Biochemist: How does an antibody grip an exposed loop crowded with arginine and lysine, whose flexible side chains are both positively charged and partly greasy? The target is Gar1, an H/ACA RNA-protein complex protein from a Hadesarchaea archaeon: MKILGKVLHKGSKGLIIKCTFVPKLGKPVFDGRKRRVGEISDIFGPTTEPYAVIKTASEIDPSNLLGSTIYYEEEGVEKRRK

The starting Fv, numbered sequentially along each chain, is: VH: EVQLQESGPSLVKPSQTLSLTCSVTGDSVTNDAWSWIRKFPGNKLEYMGYIDLDGKTYYHPSLKSRISITRDTSKNQYYLQLNSVTTEDTATYYCASSLLDVWGAGTTVTVSS VL: DIVLTQSPATLSVTPGDSVSLSCRASQSVGSFLHWYQQKSHESPRLLIKYASTLESGIPSRFSGSGSGTDFTLSINSVETEDFGMYFCQQDYSSSYTFGGGTKLEIK

Backbone model:
């Protein structure tokens, strides 16, 4: 797990995160308890300052994630191709 | 594969501090959030608390004044400390991953004079 | 705390029977409800996560259903290895709670 970034605010289509790296569309994201709280639905901004939109899981209240750290599973060949 | 093993005393006197260690193998202690759970005589499970990926802790309110959960990345371990124990703290103690999908074998602790 | 009430407390069955175990939450937990088996002298084993998702390595005779407050664990054709305690657990809140358990025993 690596830090994707902190939740900045709620946008019209999901939570907005200022990312520490450029993530991939459709990948799951996790909270500090390692729960899957959503997925990346959009990416915008320059590659040096990327932003992501998170579509939260239907069971999650998005307001409970404001200001929290969001995690991204590190992409490794062994995790997909074992 | 991730494996967890509890260690510590099997007998503790009332008013003392119970200290348990969970040894983590197969993953880094920093790659997950980690829990302590106990099972009382009579099959009642109680969730005690966790340490999250950021090292922040949550404690069940009934234990908040007496409990501490910490981790040591160099030893790949995390710890439970429960102060001022009474006979009602007699239980089997489990360490587990945050999703409660990986559990240790459990260690039985008796609080008795 | 969110109270999880399991019923019945004990089920006595013959191998081959199909059974359903109930878990009822005192308030909605969405789909954040998980099922565990604990046999004598063993640690709990995750069976079903998020109400209905079968954990890897768990036999397909186990299934889960429900959302919100009412949840069911079903075992189709109970095998002798299935006897033991079954617990539901919620992680909707950071104050995780367990149900009181259902004992599945041989008739």
């Amino acid at each position: 797990m690596k830090i994707l970034g902190k939740v900045l605010h709620k946008g019209s289509k999901g939570l907005i995160i200022k990312c520490t790296f450029v993530p991939k569309l459709g990948k799951p994201v996790f909270d500090g308890r390692k729960r899957r709280v959503g997925e990346i639905s959009d990416i915008f901004g320059p590659t040096t300052e990327p932003y992501a939109v998170i579509k939260t899981a239907s069971e999650i209240d998005p307001s409970n994630l404001l200001g929290s750290t969001i995690y991204y599973e590190e992409e490794g060949v062994e995790k997909r191709r074992k | 594969e991730v494996q967890l093993q509890e260690s510590g005393p099997s007998l503790v006197k009332p008013s003392q501090t119970l200290s348990l260690t969970c040894s983590v193998t197969g993953d880094s202690v920093t790659n997950d959030a980690w829990s302590w759970i106990r099972k009382f005589p009579g099959n009642k499970l109680e969730y005690m608390g966790y340490i999250d990926l950021d090292g922040k802790t949550y404690y069940h309110p009934s234990l908040k004044s007496r409990i501490s959960i910490t981790r040591d990345t160099s030893k790949n371990q995390y710890y439970l400390q429960l102060n001022s124990v009474t006979t009602e703290d007699t239980a089997t103690y489990y360490c587990a991953s945050s999703l409660l999908d990986v559990w240790g074998a459990g260690t039985t602790v008796t609080v008795s004079s | 705390d969110i109270v999880l009430t399991q019923s019945p407390a004990t089920l006595s069955v013959t191998p081959g029977d199909s059974v359903s175990l109930s878990c009822r939450a005192s308030q909605s937990v969405g789909s954040f409800l998980h099922w565990y088996q604990q046999k004598s002298h063993e640690s709990p084993r995750l069976l079903i996560k998020y109400a209905s998702t079968l954990e890897s390595g768990i036999p397909s005779r186990f299934s889960g259903s429900g959302s919100g407050t009412d949840f069911t664990l079903s075992i189709n054709s109970v095998e002798t290895e299935d006897f033991g305690m079954y617990f539901c657990q919620q992680d909707y809140s950071s104050s995780y709670t367990f149900g009181g358990g259902t004992k599945l025993e041989i008739k």

Structural biologist: Every structure and outcome here is a computed prediction, not a lab result. Initially, heavy-chain Ala33 and Tyr50 and light-chain Tyr96 surround target Arg33, while heavy-chain Asp32 forms a salt bridge with target Lys34. The starting design is the current lead.

Biochemist: For the opening round, summarise the binding consequence of heavy-chain Asp52Met.

Structural biologist: Predicted binding is essentially unaltered, so the current lead stays. In CDR-H2, aspartate rests against target Gly32; methionine also reaches Arg33. However, hydrogen bonds to target Tyr71 and Glu59 disappear elsewhere, perhaps cancelling the extra packing.

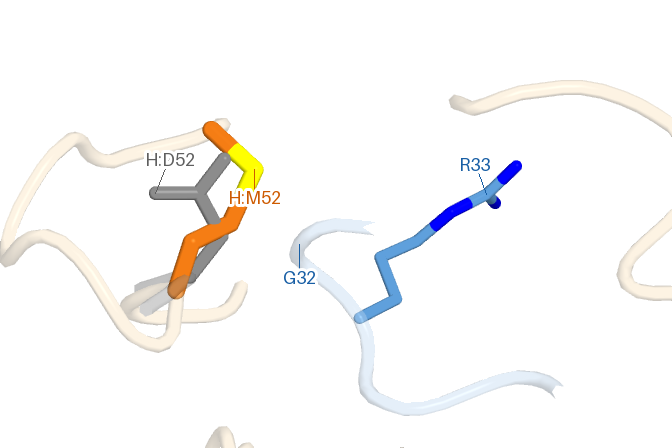
Heavy-chain Asp52Met beside target Gly32 and Arg33, with old side chains gray, new ones orange and target residues blue. Throughout, dashed lines are the polar contacts of just the one model drawn; a bond that most other predictions lack is treated as absent in the text.

Biochemist: Are heavy-chain Asn31Glu, Asp32Trp and Tyr50Trp together an upgrade or a downgrade?

Structural biologist: A large predicted downgrade, with no reliable binding arrangement. Asn31 only grazes the target, but Asp32 pairs with target Lys34 and Tyr50 lies against Arg33. Losing that charge pair or crowding the arginine could be responsible.

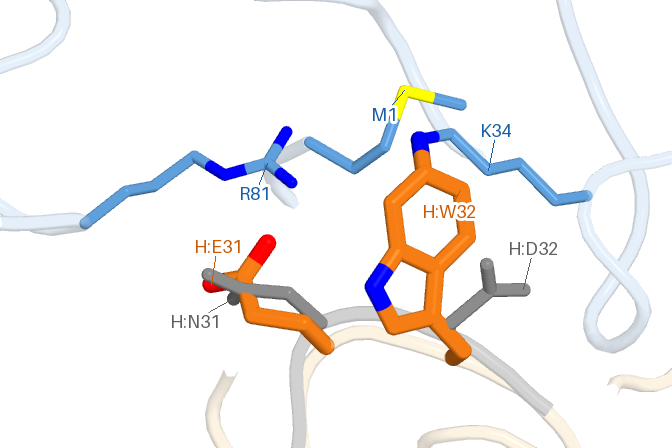
Heavy-chain Asp32Trp and Asn31Glu with target Met1, Lys34 and Arg81.

Biochemist: Any binding penalty from heavy-chain Tyr50Ile, Asp52Gln and Leu53Phe?

Structural biologist: None predicted, and no bonus either. The pose shifts, with Ile50 still against target Arg33, Gln52 now reaching it, and Phe53 adding Met1 and Lys34. Heavy-chain Asp54 loses its hydrogen bond to target Tyr71. More contact alone doesn't displace the current lead.

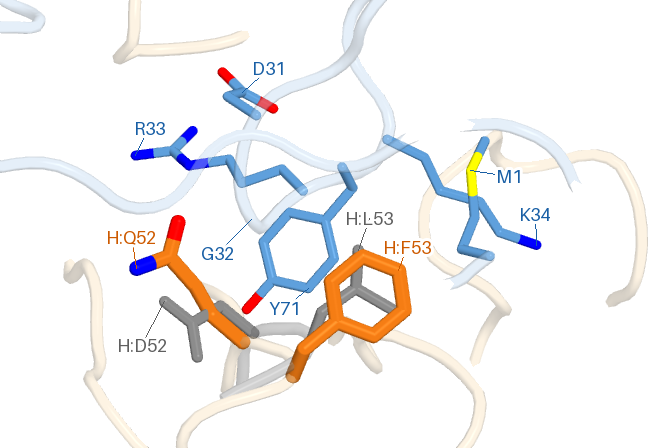
Heavy-chain Leu53Phe and Asp52Gln near target Gly32, Arg33, Lys34 and Tyr71.

Biochemist: Should I expect heavy-chain Asn31Asp to boost binding?

Structural biologist: No, expect no real change. This CDR-H1 position only brushes target Lys34, before and after. The new negative charge forms no salt bridge, and the edit is set aside.

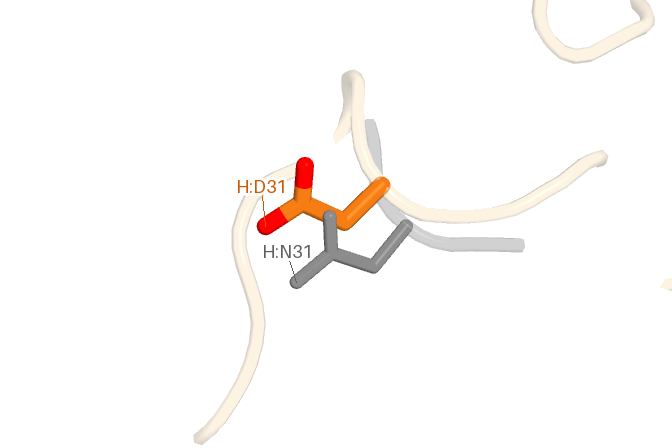
Heavy-chain Asn31Asp, with no target residue close enough to draw.

Biochemist: What is the consequence of heavy-chain Leu53Phe, Asp54Leu and Leu99Gln?

Structural biologist: Greatly reduced predicted binding, with no convincing pose. Leucine cannot make Asp54's hydrogen bond to target Tyr71, but earlier variants lose that bond harmlessly, and one carries Phe53. Leu99 in CDR-H3 hardly meets the target, so the contacts identify no single culprit.

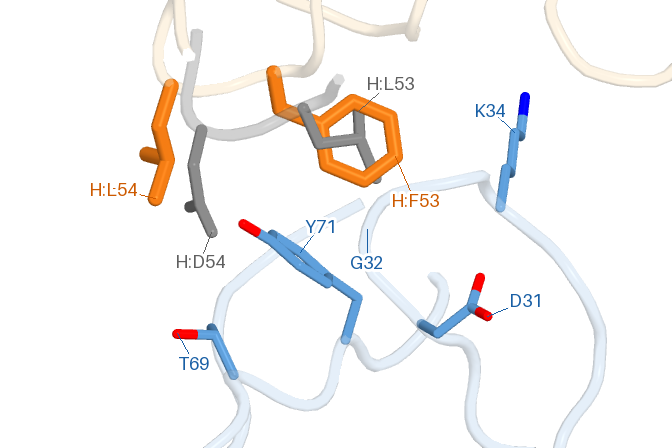
Heavy-chain Leu53Phe and Asp54Leu, laid onto the earlier pose, near target Gly32, Lys34 and Tyr71.

Biochemist: Heavy-chain Tyr50Leu with light-chain Tyr50Ile: upgrade or downgrade?

Structural biologist: Neither; a predicted sideways move, so the current lead stays. Leucine still packs against target Arg33, suggesting an aliphatic side chain can serve there. The light-chain position trades a glancing contact with target Arg36 for one with Glu59. The pose shifts, and light-chain Ser31 loses its Glu59 hydrogen bond.

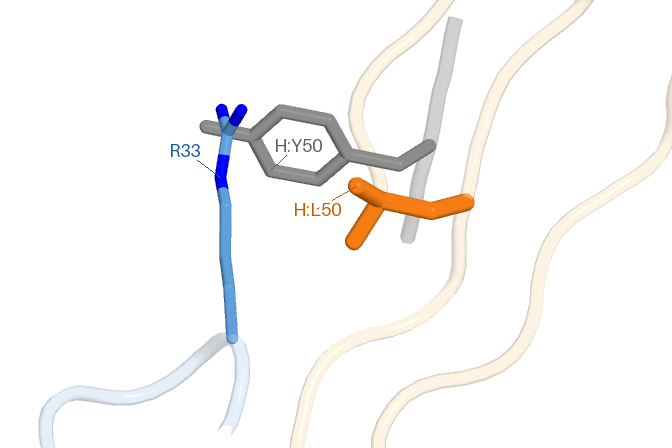
Heavy-chain Tyr50Leu beside target Arg33.

Biochemist: Any penalty from light-chain Ser56Asp and Ser94Asp?

Structural biologist: None; it's a predicted bonus, and both edits enter the current lead. In CDR-L3, Ser94 only skims target Arg33, whereas aspartate forms a salt bridge with it, a plausible source of the gain. Position 56 makes no steady contact either way. The pose also shifts, bringing heavy-chain Asn31 and Leu53 against target Lys34.

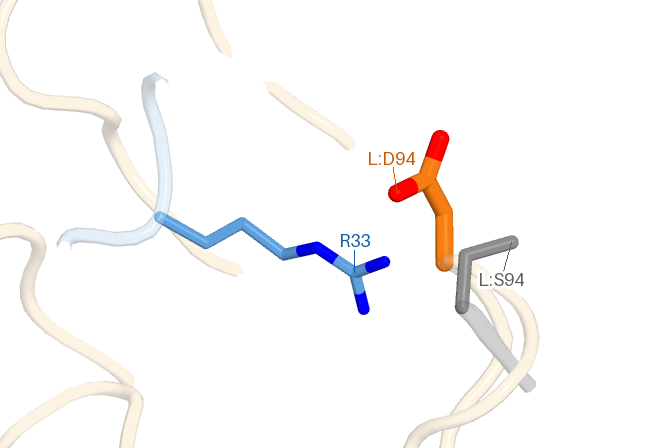
Light-chain Ser94Asp beside target Arg33.

Biochemist: Should heavy-chain Ala33Val and Asp52Met, with light-chain Glu55Leu, boost binding?

Structural biologist: No, expect a steep decline, with no dependable pose. Heavy-chain Ala33 and Asp52 sit against target Arg33 and Gly32 respectively, so enlarging both might crowd that loop. Light-chain Glu55 has no steady target contact to lose.

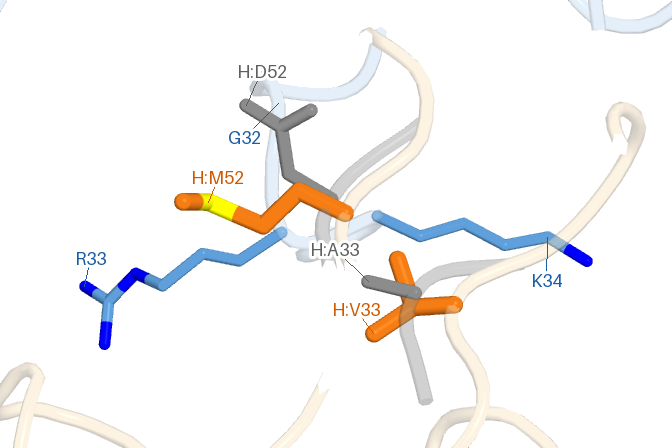
Heavy-chain Ala33Val and Asp52Met near target Gly32, Arg33 and Lys34.

Biochemist: Summarise the effect of light-chain Asp91Ala alone.

Structural biologist: Sharply reduced binding is predicted, and no credible pose remains. Asp91 hydrogen-bonds to target Arg33 through its backbone, which alanine could also do. I infer that the side chain matters too, either by shaping CDR-L3 or by offering negative charge near the arginines.

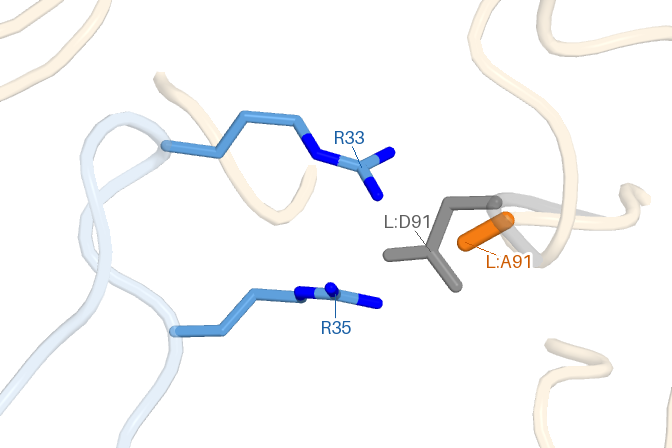
Light-chain Asp91Ala, laid onto the earlier pose, near target Arg33 and Arg35.

Biochemist: Is light-chain Asp94Trp an upgrade or a downgrade?

Structural biologist: A predicted downgrade. The salt bridge with target Arg33 gives way to a faint touch. Tryptophan can stack on arginine in principle, but serine and tryptophan both make little contact here, suggesting that this position rewards charge over bulk.

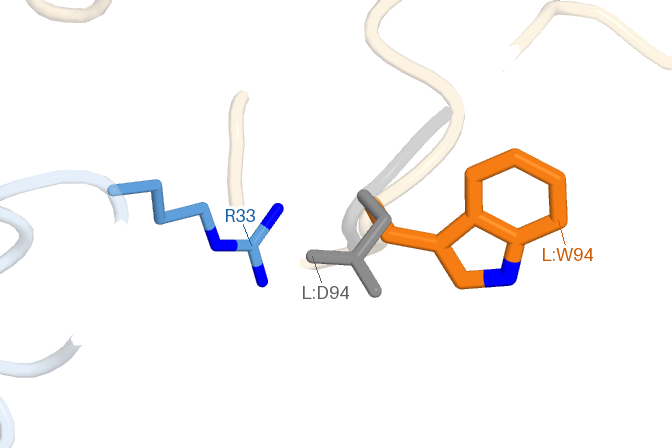
Light-chain Asp94Trp beside target Arg33, with the old binder laid onto the new pose.

Biochemist: Any penalty from heavy-chain Ala33Val and Leu99Ile?

Structural biologist: Yes, a penalty is predicted. Valine keeps alanine's contact with target Arg33, but isoleucine loses leucine's packing on Arg35, and heavy-chain Asn31 loses its backbone hydrogen bond to Lys34. The two beta-branched side chains may fit poorly in this setting.

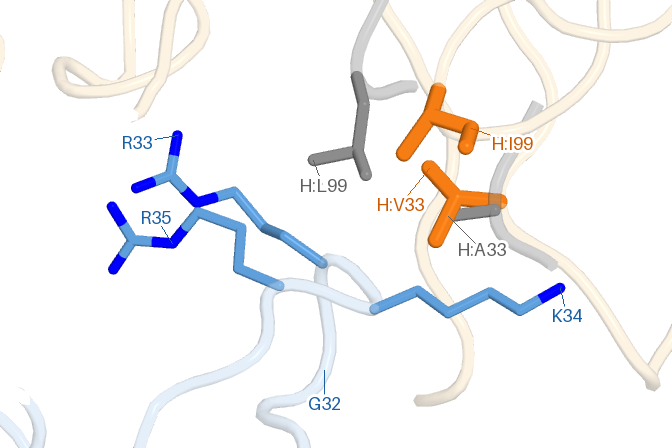
Heavy-chain Ala33Val and Leu99Ile near target Gly32, Arg33, Lys34 and Arg35.

Biochemist: Should I expect a boost from just heavy-chain Ala33Val and Asp52Met?

Structural biologist: No, expect a severe decline, again without a trustworthy pose. So the pair is disruptive even without light-chain Glu55Leu. Met52 alone is tolerated in the starting design, which suggests combined crowding around target Gly32 and Arg33, although the current lead's shifted pose may contribute.

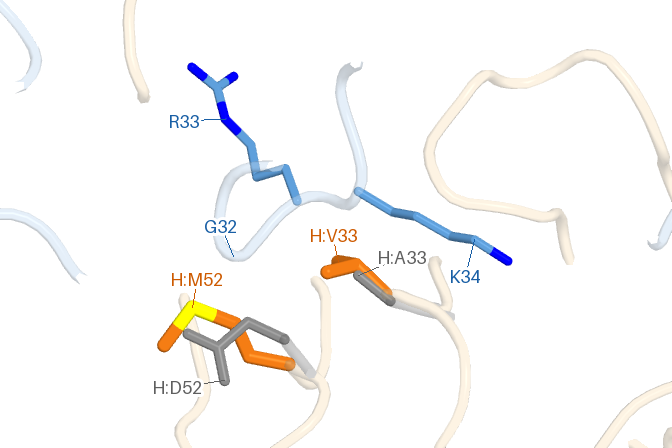
Heavy-chain Asp52Met and Ala33Val, laid onto the earlier pose, near target Gly32, Arg33 and Lys34.

Biochemist: What is the binding consequence of heavy-chain Asn31Asp, Ser98Gly and Leu99Ile?

Structural biologist: Enhanced predicted binding; all three join the current lead. Asp31 gives up asparagine's hydrogen bonds to target Met1 and Lys34. Gly98 lightly touches Lys34 and Arg80 as well as Arg33, and Ile99 now keeps the Arg35 packing. Light-chain Tyr50 gains packing and a hydrogen bond with target Arg36, and light-chain Ser31 a backbone bond to Glu59. Glycine may let CDR-H3 settle differently, but its share isn't isolated.

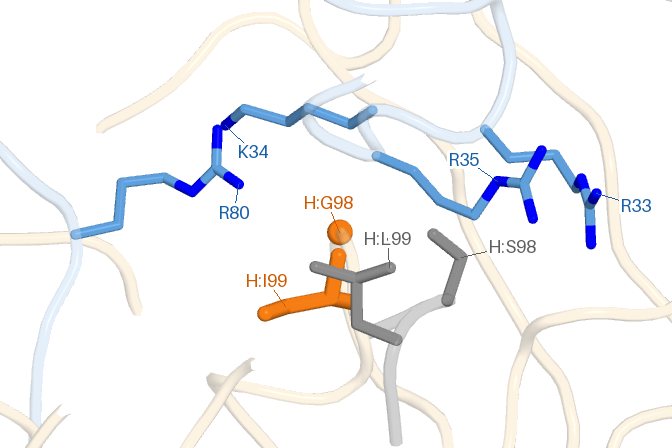
Heavy-chain Leu99Ile and Ser98Gly near target Arg33, Lys34, Arg35 and Arg80.

Biochemist: Heavy-chain Asp54Pro and Gly98Glu, plus light-chain Tyr92Trp: upgrade or downgrade?

Structural biologist: A major predicted downgrade, leaving no reliable pose. Proline removes the side chain that bonds to target Tyr71, glutamate adds bulk where glycine approaches the basic loop, and tryptophan enlarges a residue whose backbone binds Arg35. Any of these could be responsible.

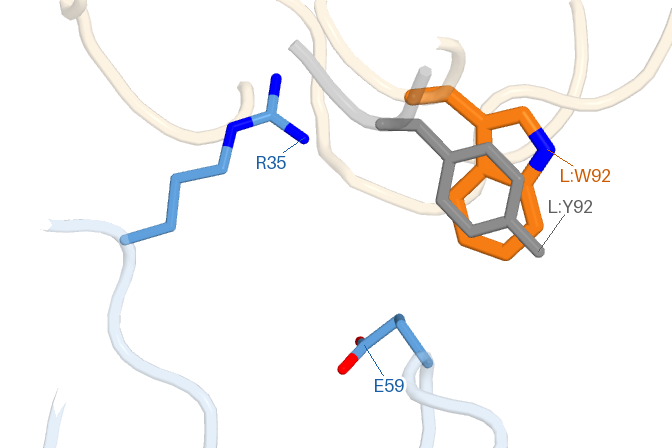
Light-chain Tyr92Trp near target Arg35 and Glu59.

Biochemist: Any penalty from heavy-chain Leu53Ile with light-chain Glu55His and Tyr96Phe?

Structural biologist: Yes, a heavy predicted penalty. Ile53 preserves the contacts with target Gly32 and Tyr71, Phe96 still lies against Arg33, and His55 just reaches Arg81. Elsewhere, light-chain Tyr50 releases target Arg36, and light-chain Asp91 exchanges its backbone bond to Arg33 for a salt bridge and packing. Those losses may matter; a new charge pair evidently guarantees nothing.

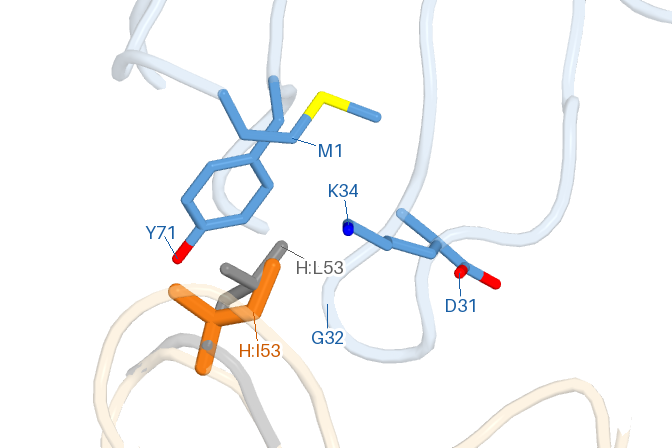
Heavy-chain Leu53Ile near target Gly32, Lys34 and Tyr71.

Biochemist: Should light-chain Ser31Asn, Asp91Tyr and Tyr96Phe boost binding?

Structural biologist: No, expect a large decline and no convincing pose. These positions normally engage target Glu59, Arg35 and Arg33. Given the alanine result, losing Asp91 is the natural suspect, though Phe96 also appears in the previous round's decline.

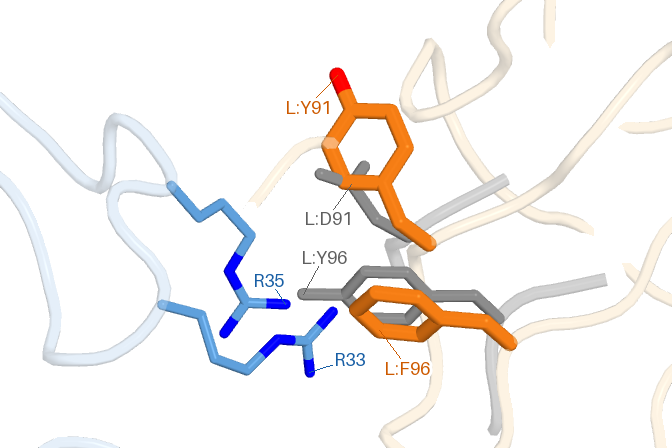
Light-chain Asp91Tyr and Tyr96Phe near target Arg33 and Arg35.

Biochemist: Summarise the binding consequence of heavy-chain Thr57Ile.

Structural biologist: Enhanced binding is predicted, making this the current lead. Neither side chain steadily touches the target. Nearby, heavy-chain Asp52 gains packing on target Arg33, and Asp54 on Tyr71, so isoleucine may act indirectly by adjusting CDR-H2.

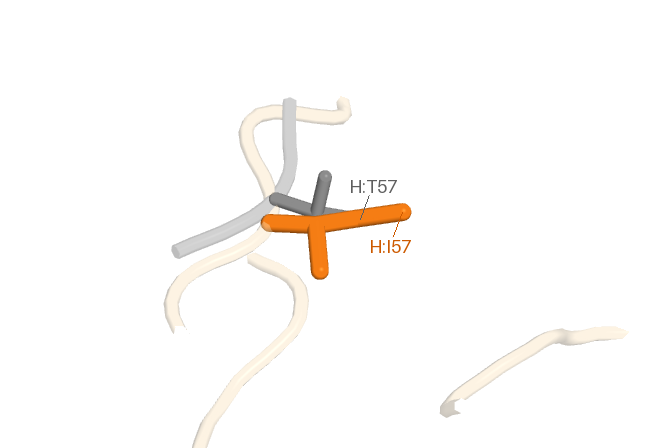
Heavy-chain Thr57Ile, with no target residue close enough to draw.

Biochemist: Is heavy-chain Ala33Val with light-chain Phe32Leu and Tyr96His an upgrade or a downgrade?

Structural biologist: A predicted upgrade, and all three are kept. Val33 packs on target Lys34 as well as Arg33. In CDR-L1, Leu32 keeps Arg35 but trades Glu59 and Ile60 for Arg36. His96 only grazes Arg33, which gains a hydrogen bond from heavy-chain Tyr50 and packing from heavy-chain Tyr58. Some contacts go, including light-chain Tyr50's bond to Arg36. Shrinking position 96 may make room for the valine present in earlier declines, but the background has changed too.

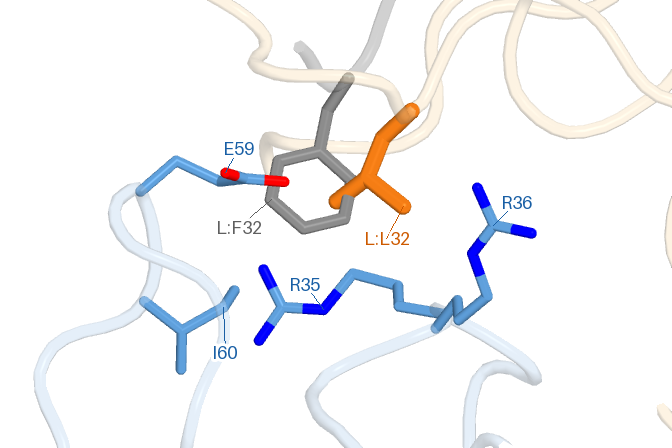
Light-chain Phe32Leu near target Arg35, Arg36, Glu59 and Ile60.

Biochemist: Which design comes out best overall?

Structural biologist: That last one, with a confidently modelled interface and far better predicted binding than the start: VH: EVQLQESGPSLVKPSQTLSLTCSVTGDSVTDDVWSWIRKFPGNKLEYMGYIDLDGKIYYHPSLKSRISITRDTSKNQYYLQLNSVTTEDTATYYCASGILDVWGAGTTVTVSS VL: DIVLTQSPATLSVTPGDSVSLSCRASQSVGSLLHWYQQKSHESPRLLIKYASTLEDGIPSRFSGSGSGTDFTLSINSVETEDFGMYFCQQDYSDSHTFGGGTKLEIK

It carries heavy-chain Asn31Asp, Ala33Val, Thr57Ile, Ser98Gly and Leu99Ile, and light-chain Phe32Leu, Ser56Asp, Ser94Asp and Tyr96His.

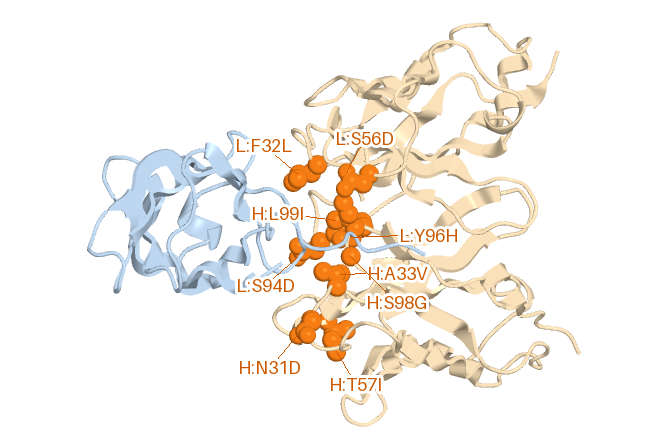
The final complex, target pale blue and binder pale orange, with side chains changed from the start as orange spheres.

Biochemist: So what does this target want from a binder?

Structural biologist: The predictions favor enclosing target Arg33 with both packing and charge: heavy-chain Val33, Tyr50 and Tyr58 against it, and light-chain Asp94 as its salt-bridge partner. Heavy-chain Asp32 pairs with target Lys34 and Arg80. Aliphatic heavy-chain Ile99 and light-chain Leu32 pack against target Lys34, Arg35 and Arg36, with light-chain Tyr50 covering Phe30 and Arg36. Backbone hydrogen bonds from heavy-chain Leu53 and light-chain Tyr92 and Ser93 hold the loop, while heavy-chain Asp54 bonds to target Tyr71.

They also favor keeping light-chain Asp91 and a tiny residue at heavy-chain 98, although that glycine is never tested alone. They disfavor tryptophan at light-chain 94 and enlarging heavy-chain 33 and 52 together. Added bulk around this loop seems to pay only when neighboring side chains leave room for it.